Biochemist: The target is an excinuclease ATPase subunit from Thiotrichales, possibly a single domain of it: MKRSKLINTALPIFVATTALAISACSSNTGLGNYNINQAMSSMPTKVKTQTTDFKFYFGKNSAPAGAKDLGEITTSRRANAFAKDPVASCNWVFYSALLSLESQAKEMGGDGVANIQSNWKNNTTSSTDTYVCENGLWMSGVALKGNAIKQ

The starting nanobody, numbered sequentially like the target, is: QVQLVESGGGLVQAGGSLRLSCAASGRTSGISAMGWFRQAPGKEREFVAAIDWSDGSTYYADSVKGRFTISRDNAKNTVYLQMNSLKPEDTAVYYCAAALLSPGVTWDPDDVDYWGQGTQVTVSS

Backbone model:
């Protein structure tokens, strides 16, 4: 009778759970939601003076009662982000986008823009509180859409 | 409303020079930067040069660096494009452009708030 006993070492494989799914959100770059009220309250004087007697209404269905809809308008803007605070960089692009909408609305005979929504890379999102900005290492970008109105 | 009027275009031999001018009129107090684009037949409109009104910073497309110089008249809403060492590939319609807020980099057409009518520049070999 042969007794060959092979030592079959089933070693316990301890799972080294270095699940380093650390997608550390890389630094301060990428898509983000930025505060509209903070941006509006931080508006530089040279931007404020251009928006006098003109109204921006944020979010889907934000048109004031009785306002005449003059048509949809859109804008897409970029600015230098290199070595800048992300909030300041995005707010600057946001102001550029707002002034673009104002210029378009005034050309249509309007005194405001309503239903303002983010539309960065044709991805429409609605918020009364935030705008979407892509803050890259080199560039920040904001796209907005809305309706020119006359009150 | 802002109106931009270009002048100084024309026909020039390769290696020659031209100076373009653009005068802004109307509600110009909101303009913070002015610049130039160009469009050759069958091509997209491309950035050439820009100058920021507030700090005098200048931006150039790589294809024109060292040959073209943008400047402004400190007393007027006028910008100039000095084009030296002209090449046949510089042949295009040159458009003046104005921005309410400068992007602080080279421009994309989407950065422009007002366009001029354009002036033809033709560089013969």
């Amino acid at each position: 009778m042969k007794r060959s006993k092979l030592i079959n070492t089933a070693l316990p494989i301890f799972v080294a759970t270095t699940a380093l799914a650390i997608s550390a959100c890389s630094s301060n770059t990428g898509l983000g939601n930025y505060n509209i009220n903070q941006a509006m309250s931080s508006m530089p004087t040279k931007v404020k003076t251009q928006t006098t007697d003109f109204k921006f209404y944020f979010g889907k269905n934000s048109a004031p009662a009785g306002a005449k809809d003059l048509g949809e308008i859109t804008t897409s803007r970029r600015a230098n982000a290199f070595a800048k605070d992300p909030v300041a960089s995005c707010n600057w692009v946001f102001y550029s986008a707002l002034l673009s909408l104002e210029s378009q609305a005034k050309e249509m005979g309007g005194d405001g823009v309503a239903n303002i929504q983010s539309n960065w890379k044709n991805n429409t999102t609605s918020s009364t509180d935030t705008y979407v900005c892509e803050n890259g290492l080199w560039m920040s970008g904001v796209a907005l859409k809305g309706n020119a109105i006359k009150q | 409303q802002v109106q931009l009027v270009e002048s100084g275009g024309g026909l020039v031999q390769a290696g020659g020079s031209l100076r373009l001018s653009c005068a802004a009129s109307g509600r110009t107090s909101g303009i913070s930067a002015m610049g130039w684009f160009r469009q050759a037949p069958g091509k997209e409109r491309e950035f050439v040069a820009a100058i920021d009104w507030s700090d005098g910073s200048t931006y150039y497309a790589d294809s024109v660096k060292g040959r073209f110089t943008i400047s402004r008249d400190n007393a007027k809403n006028t910008v100039y494009l000095q084009m030296n060492s002209l090449k046949p590939e510089d042949t295009a319609v040159y458009y003046c452009a104005a921005a309410l807020l400068s992007p602080g980099v080279t421009w994309d057409p989407d950065d422009v708030d007002y366009w001029g009518q354009g002036t033809q520049v033709t560089v013969s070999s």

Every structure and binding outcome we discuss is computed rather than measured.

The first candidate is L101D. Binder Leu101, in CDR3, rests against target Val47, Trp92, Tyr95, Ser96 and Leu99. Which way does affinity shift?

Structural biologist: Predicted affinity drops sharply, and no reliable binding position emerges. This largely hydrophobic helical patch probably cannot compensate a charged aspartate for the water it must shed.

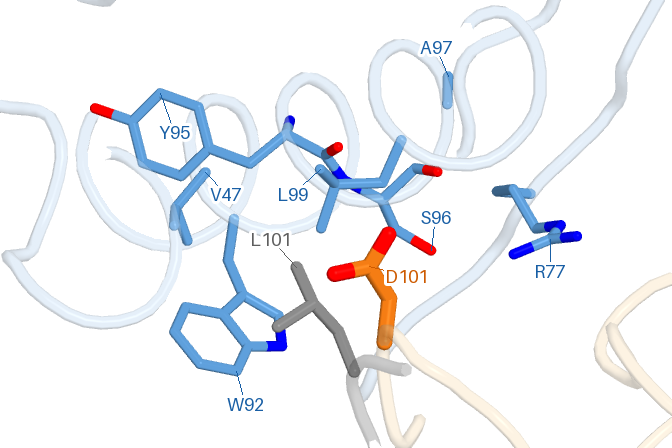
L101D overlaid on the parent's pose, with the old side chain gray, the new one orange, and target residues including Val47, Trp92 and Tyr95 blue. Dashes in these pictures mark polar contacts in a single prediction; the description keeps to bonds found in a majority of the models.

Biochemist: Does L101A, at the same patch, disrupt association?

Structural biologist: Yes, predicted association suffers badly, and the binder's placement is uncertain. Alanine adds no charge, so losing leucine's bulk seems damaging in itself.

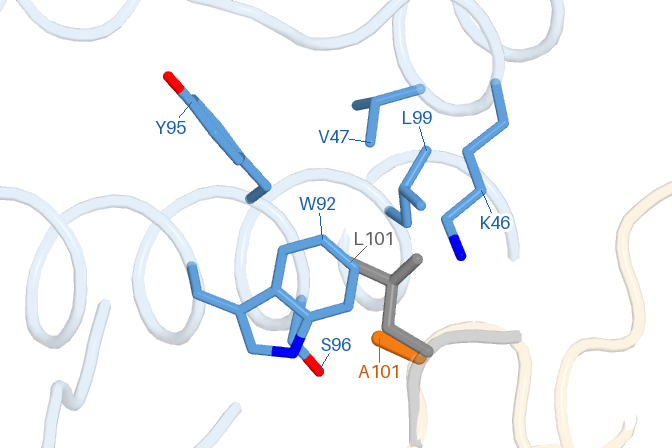
L101A overlaid on the parent's pose, near target Val47, Trp92 and Leu99.

Biochemist: Binder Asp111, in CDR3, forms a salt bridge with target Arg78. Does D111Y gain or lose affinity?

Structural biologist: It loses much of its predicted affinity, with no dependable complex. Tyrosine cannot supply the negative charge that probably suits this arginine-bearing strand.

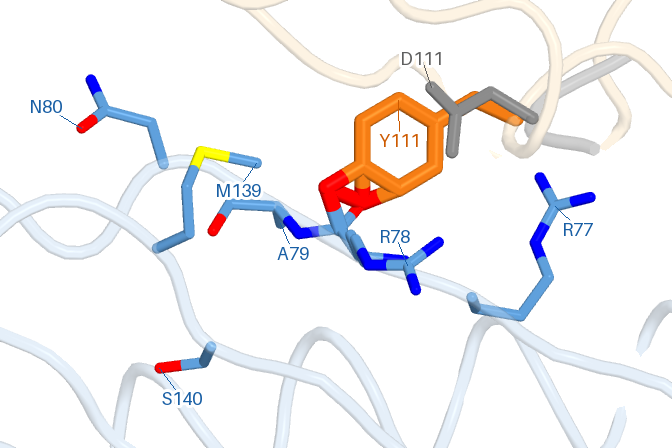
D111Y near target Arg77, Arg78 and Asn80.

Biochemist: Consider G30Y in CDR1, where the glycine only grazes target Gln50. Does it raise, lower or preserve binding?

Structural biologist: It raises predicted binding, and this candidate becomes the parent. Tyr30 lies against Gln50, so its ring probably adds useful contact with that helix.

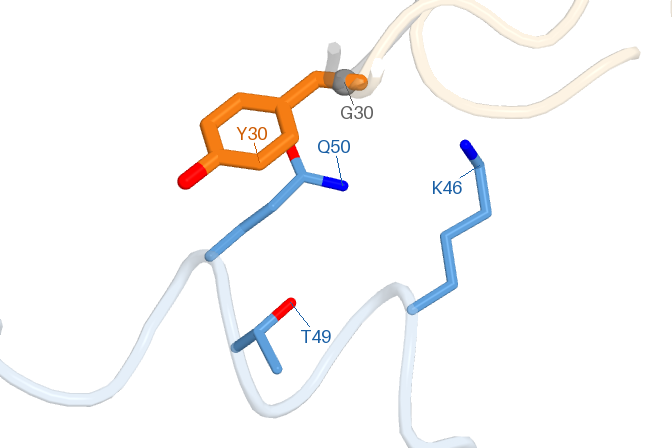
G30Y near target Lys46, Thr49 and Gln50.

Biochemist: Binder Pro103, in CDR3, shares a backbone-to-backbone hydrogen bond with target Asn80. Could P103Y tighten the hold?

Structural biologist: No, the expected hold is far looser, with no convincing placement. Proline's ring may shape the loop so that the two backbones meet.

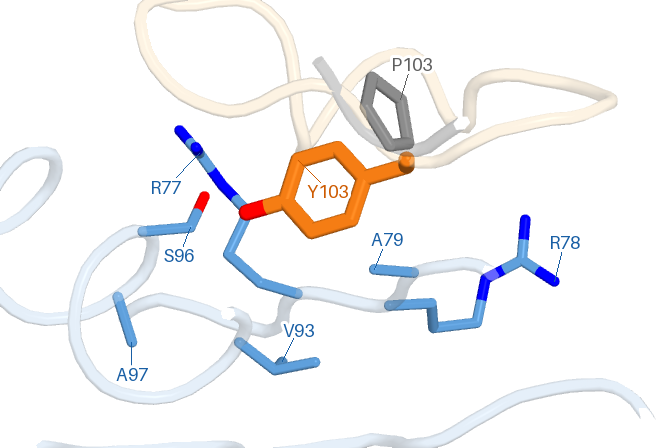
P103Y overlaid on the parent's pose, near target Arg78, Ala79 and Val93.

Biochemist: Binder Val105, also in CDR3, contacts target Asn80 and Met139. Where does V105L move affinity?

Structural biologist: Upward in the predictions, so Leu105 joins Tyr30 in the parent. It sits against target Ala79 and Asn80, and binder Gly104 gains a backbone hydrogen bond to Asn80. The longer side chain may seat the loop better along the strand.

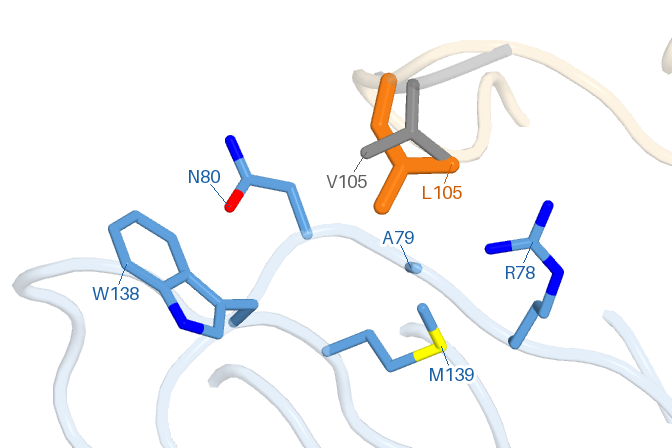
V105L near target Ala79, Asn80 and Met139.

Biochemist: Binder Ser32, in CDR1, just brushes target Lys46. Does S32W disrupt association?

Structural biologist: Yes, modelled association is far poorer, with no trustworthy arrangement. Tryptophan may be too large here, though serine's faint contact explains little.

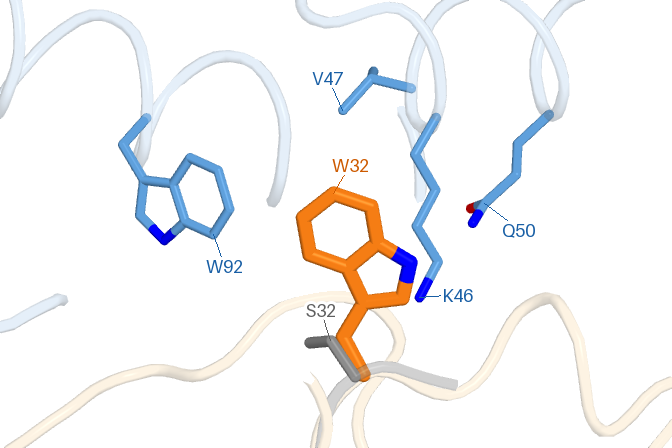
S32W near target Lys46, Val47, Gln50 and Trp92.

Biochemist: Neighbouring binder Ile31 also hardly reaches target Lys46. Does I31Q gain or lose affinity?

Structural biologist: It is predicted to lose a great deal. Gln31 makes no consistent target contact, and the binder shifts position. Isoleucine may support the binder's own loops, but the contacts don't establish that.

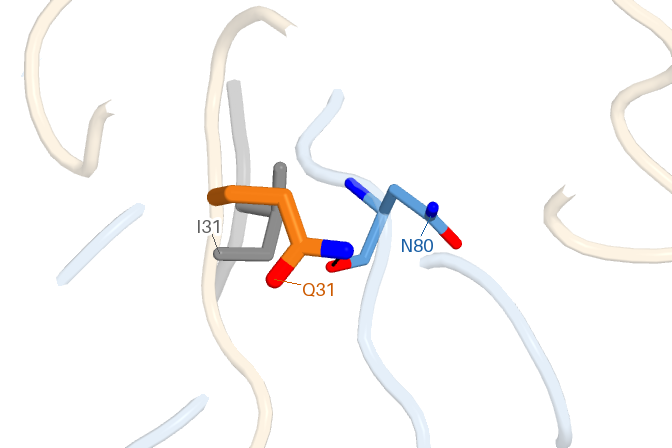
I31Q with the parent overlaid on the new pose, showing target Asn80.

Biochemist: Take D108P in CDR3, where the aspartate lies against target Arg78 and forms a salt bridge with it. What happens to binding?

Structural biologist: Computed binding falls steeply, leaving the placement unresolved. Proline removes the charge and restricts the backbone, and either could be responsible.

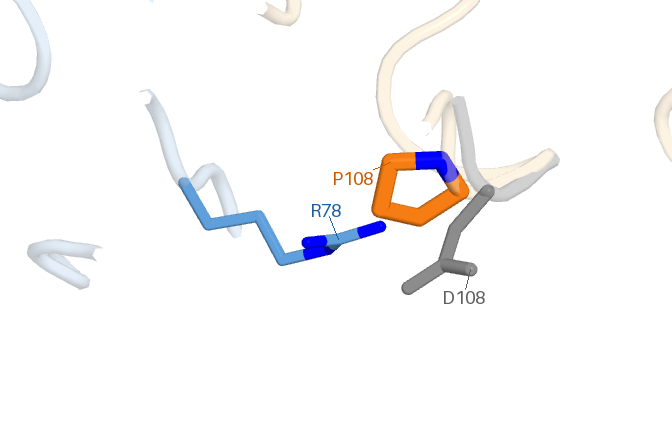
D108P overlaid on the parent's pose, beside target Arg78.

Biochemist: Back to binder Leu101, in the patch around target Trp92 and Tyr95. Could L101F grip more tightly?

Structural biologist: No, the predicted grip is much weaker, with no reliable fit. Since aspartate and alanine also do poorly, the patch seems to need leucine's size and shape as well as its hydrophobicity.

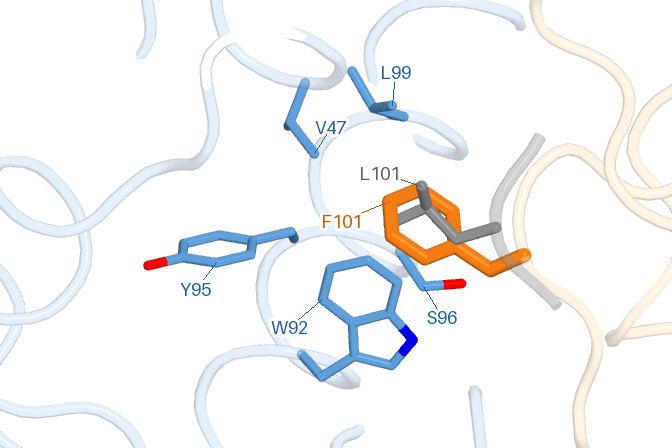
L101F among target Val47, Trp92, Tyr95, Ser96 and Leu99.

Biochemist: Binder Ser102, in CDR3, makes a backbone hydrogen bond to target Trp92. Which direction does S102L send affinity?

Structural biologist: Far downward, by prediction, and no clear binding position remains. Leucine has the same backbone groups, so its bulk may be upsetting the loop's fit.

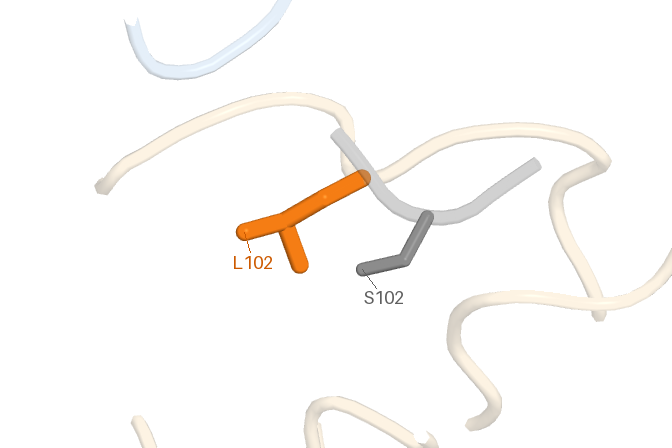
S102L, with no target residue close enough to be drawn.

Biochemist: Binder Gly104 has that backbone hydrogen bond to target Asn80. Does G104D interfere with association?

Structural biologist: Yes, severely in the predictions, which give no dependable complex. The loop may need a bend that glycine adopts easily, or lack room for a charged side chain.

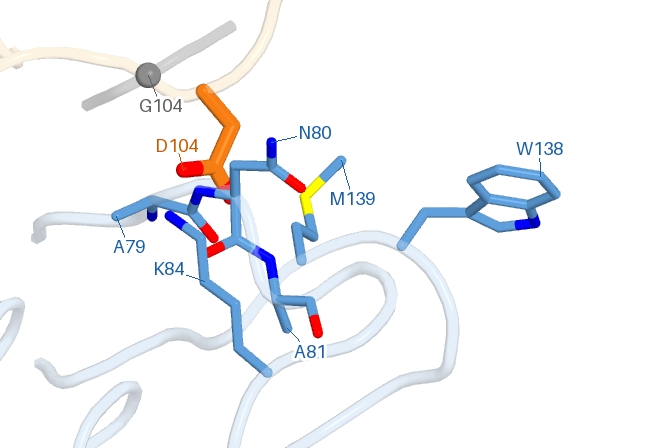
G104D overlaid on the parent's pose, near target Asn80, Lys84 and Trp138.

Biochemist: Binder Leu100, in CDR3, leans on target Leu99. Is L100V a gain or a loss?

Structural biologist: A large loss of predicted affinity. Val100 only skims target Lys46, Gln50 and Leu99. It is still hydrophobic, but probably too short to meet the helix firmly.

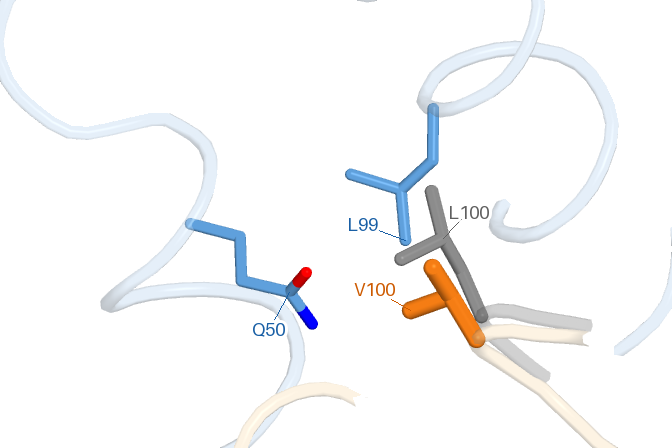
L100V near target Gln50 and Leu99.

Biochemist: Consider P103E, replacing the proline whose backbone bonds to target Asn80. Does it raise, lower or preserve binding?

Structural biologist: It greatly lowers expected binding, and the placement is uncertain. Tyrosine and glutamate differ widely yet fare alike, which suggests that proline's constraint on the loop matters.

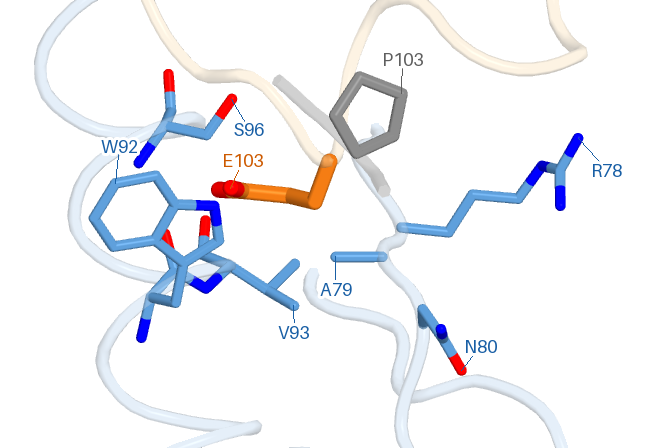
P103E overlaid on the parent's pose, near target Ala79, Asn80 and Trp92.

Biochemist: Binder Leu105 touches target Ala79 and Asn80. Could L105Y give a tighter hold?

Structural biologist: No, the modelled hold is far looser. Yet Tyr105 contacts target Arg78, Ala79, Asn80 and Met139 and hydrogen-bonds to Arg78's backbone, while binder Asp111 gains a backbone hydrogen bond to target Arg77. These added contacts don't explain the loss, though accommodating the ring might strain the loop.

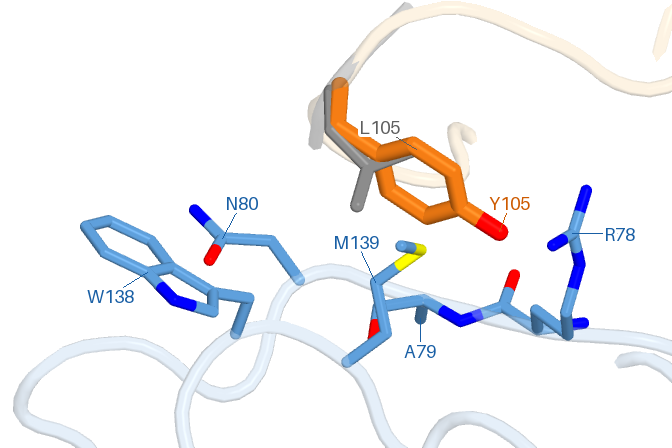
L105Y near target Arg78, Ala79, Asn80 and Met139.

Biochemist: Y30G restores glycine where the binder's tyrosine meets target Gln50. Which way does affinity go?

Structural biologist: Predicted affinity falls far below the parent's, with no convincing placement. That supports a useful role for the ring, although it is unclear why the starting design finds a binding position with glycine here.

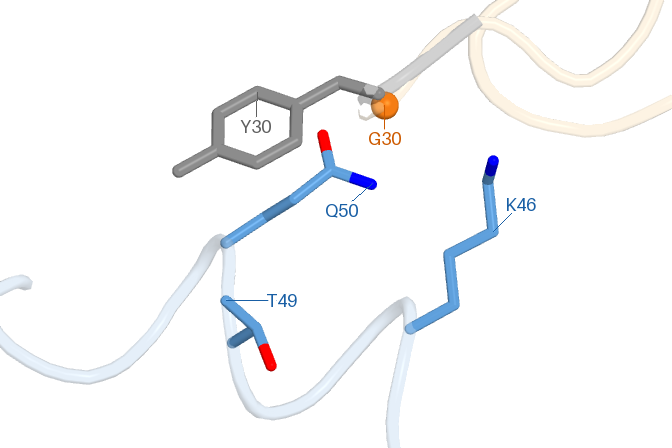
Y30G overlaid on the parent's pose, near target Lys46, Thr49 and Gln50.

Biochemist: Binder Asp113, in CDR3, forms a salt bridge with target Arg77. Does D113E disrupt association?

Structural biologist: Yes, predicted association is much worse, and no reliable arrangement appears. The charge is retained, so the extra methylene probably spoils the local geometry.

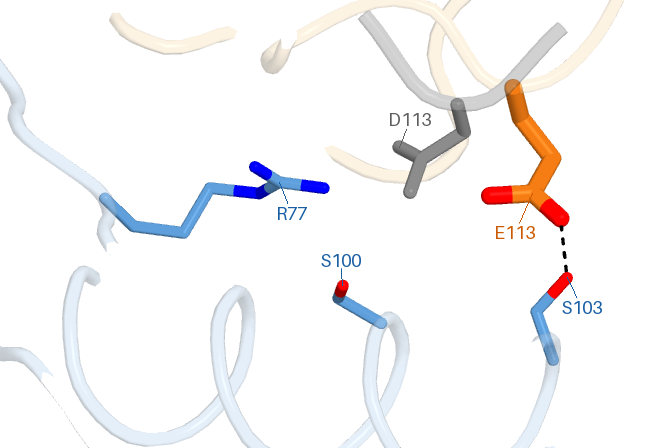
D113E near target Arg77, Ser100 and Ser103.

Biochemist: With Tyr30 and Leu105 in the parent, binder Leu101 still contacts target Val47, Trp92, Tyr95, Ser96 and Leu99. Does L101A gain or lose affinity in this setting?

Structural biologist: It loses heavily in predicted affinity. This time a binding position survives, but Ala101 reaches only Trp92 and Ser96. Binder Arg27 also comes close to target Lys106, so repulsion between like charges may compound the lost packing.

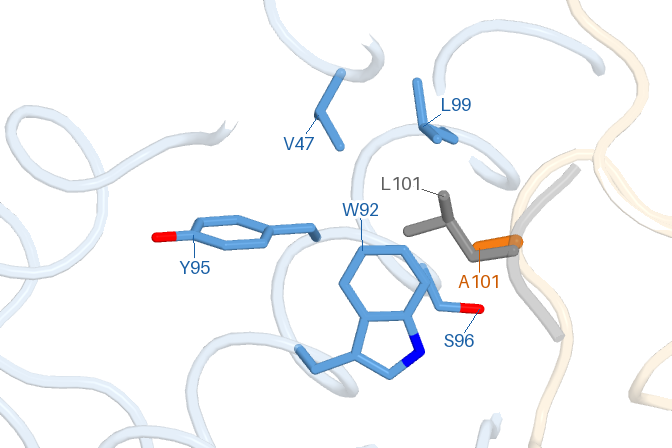
L101A among target Val47, Trp92, Tyr95, Ser96 and Leu99.

Biochemist: Which design comes out best overall?

Structural biologist: The one carrying the replacements G30Y and V105L. Its predicted binding is far better than the starting design's, with moderate confidence in the modelled interface. Its sequence is: QVQLVESGGGLVQAGGSLRLSCAASGRTSYISAMGWFRQAPGKEREFVAAIDWSDGSTYYADSVKGRFTISRDNAKNTVYLQMNSLKPEDTAVYYCAAALLSPGLTWDPDDVDYWGQGTQVTVSS

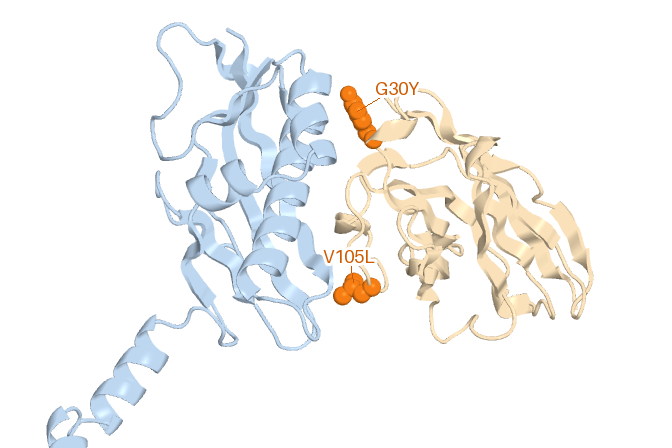
The final complex, with the target pale blue, the binder pale orange, and the changed side chains Tyr30 and Leu105 as orange spheres.

Biochemist: So what does this target want from a binder?

Structural biologist: The predictions favor an interface carried mainly by CDR3. Against the target's helices, they favor binder Leu101 in the patch around Trp92 and Tyr95, binder Leu100 against Leu99, and CDR1's Tyr30 against Gln50.

They also favor keeping binder Ser102, Pro103 and Gly104, compact residues whose backbones bond to target Trp92 or Asn80. Beside them, at position 105, leucine does better than valine or tyrosine.

Near target Arg77 and Arg78, they favor aspartates. In the final design, binder Asp108 pairs with Arg78, Asp113 pairs with Arg77, and Asp110 makes a backbone hydrogen bond to Arg77. Binder Asp111 also looks worth keeping, although its initial salt bridge is not among the final contacts.

They argue against charging, shrinking or enlarging binder Leu101, shortening Leu100, replacing those compact loop residues, and removing or lengthening the salt-bridging aspartates. In CDR1, they disfavor glutamine at 31 and tryptophan at 32, even though the original residues scarcely meet the target.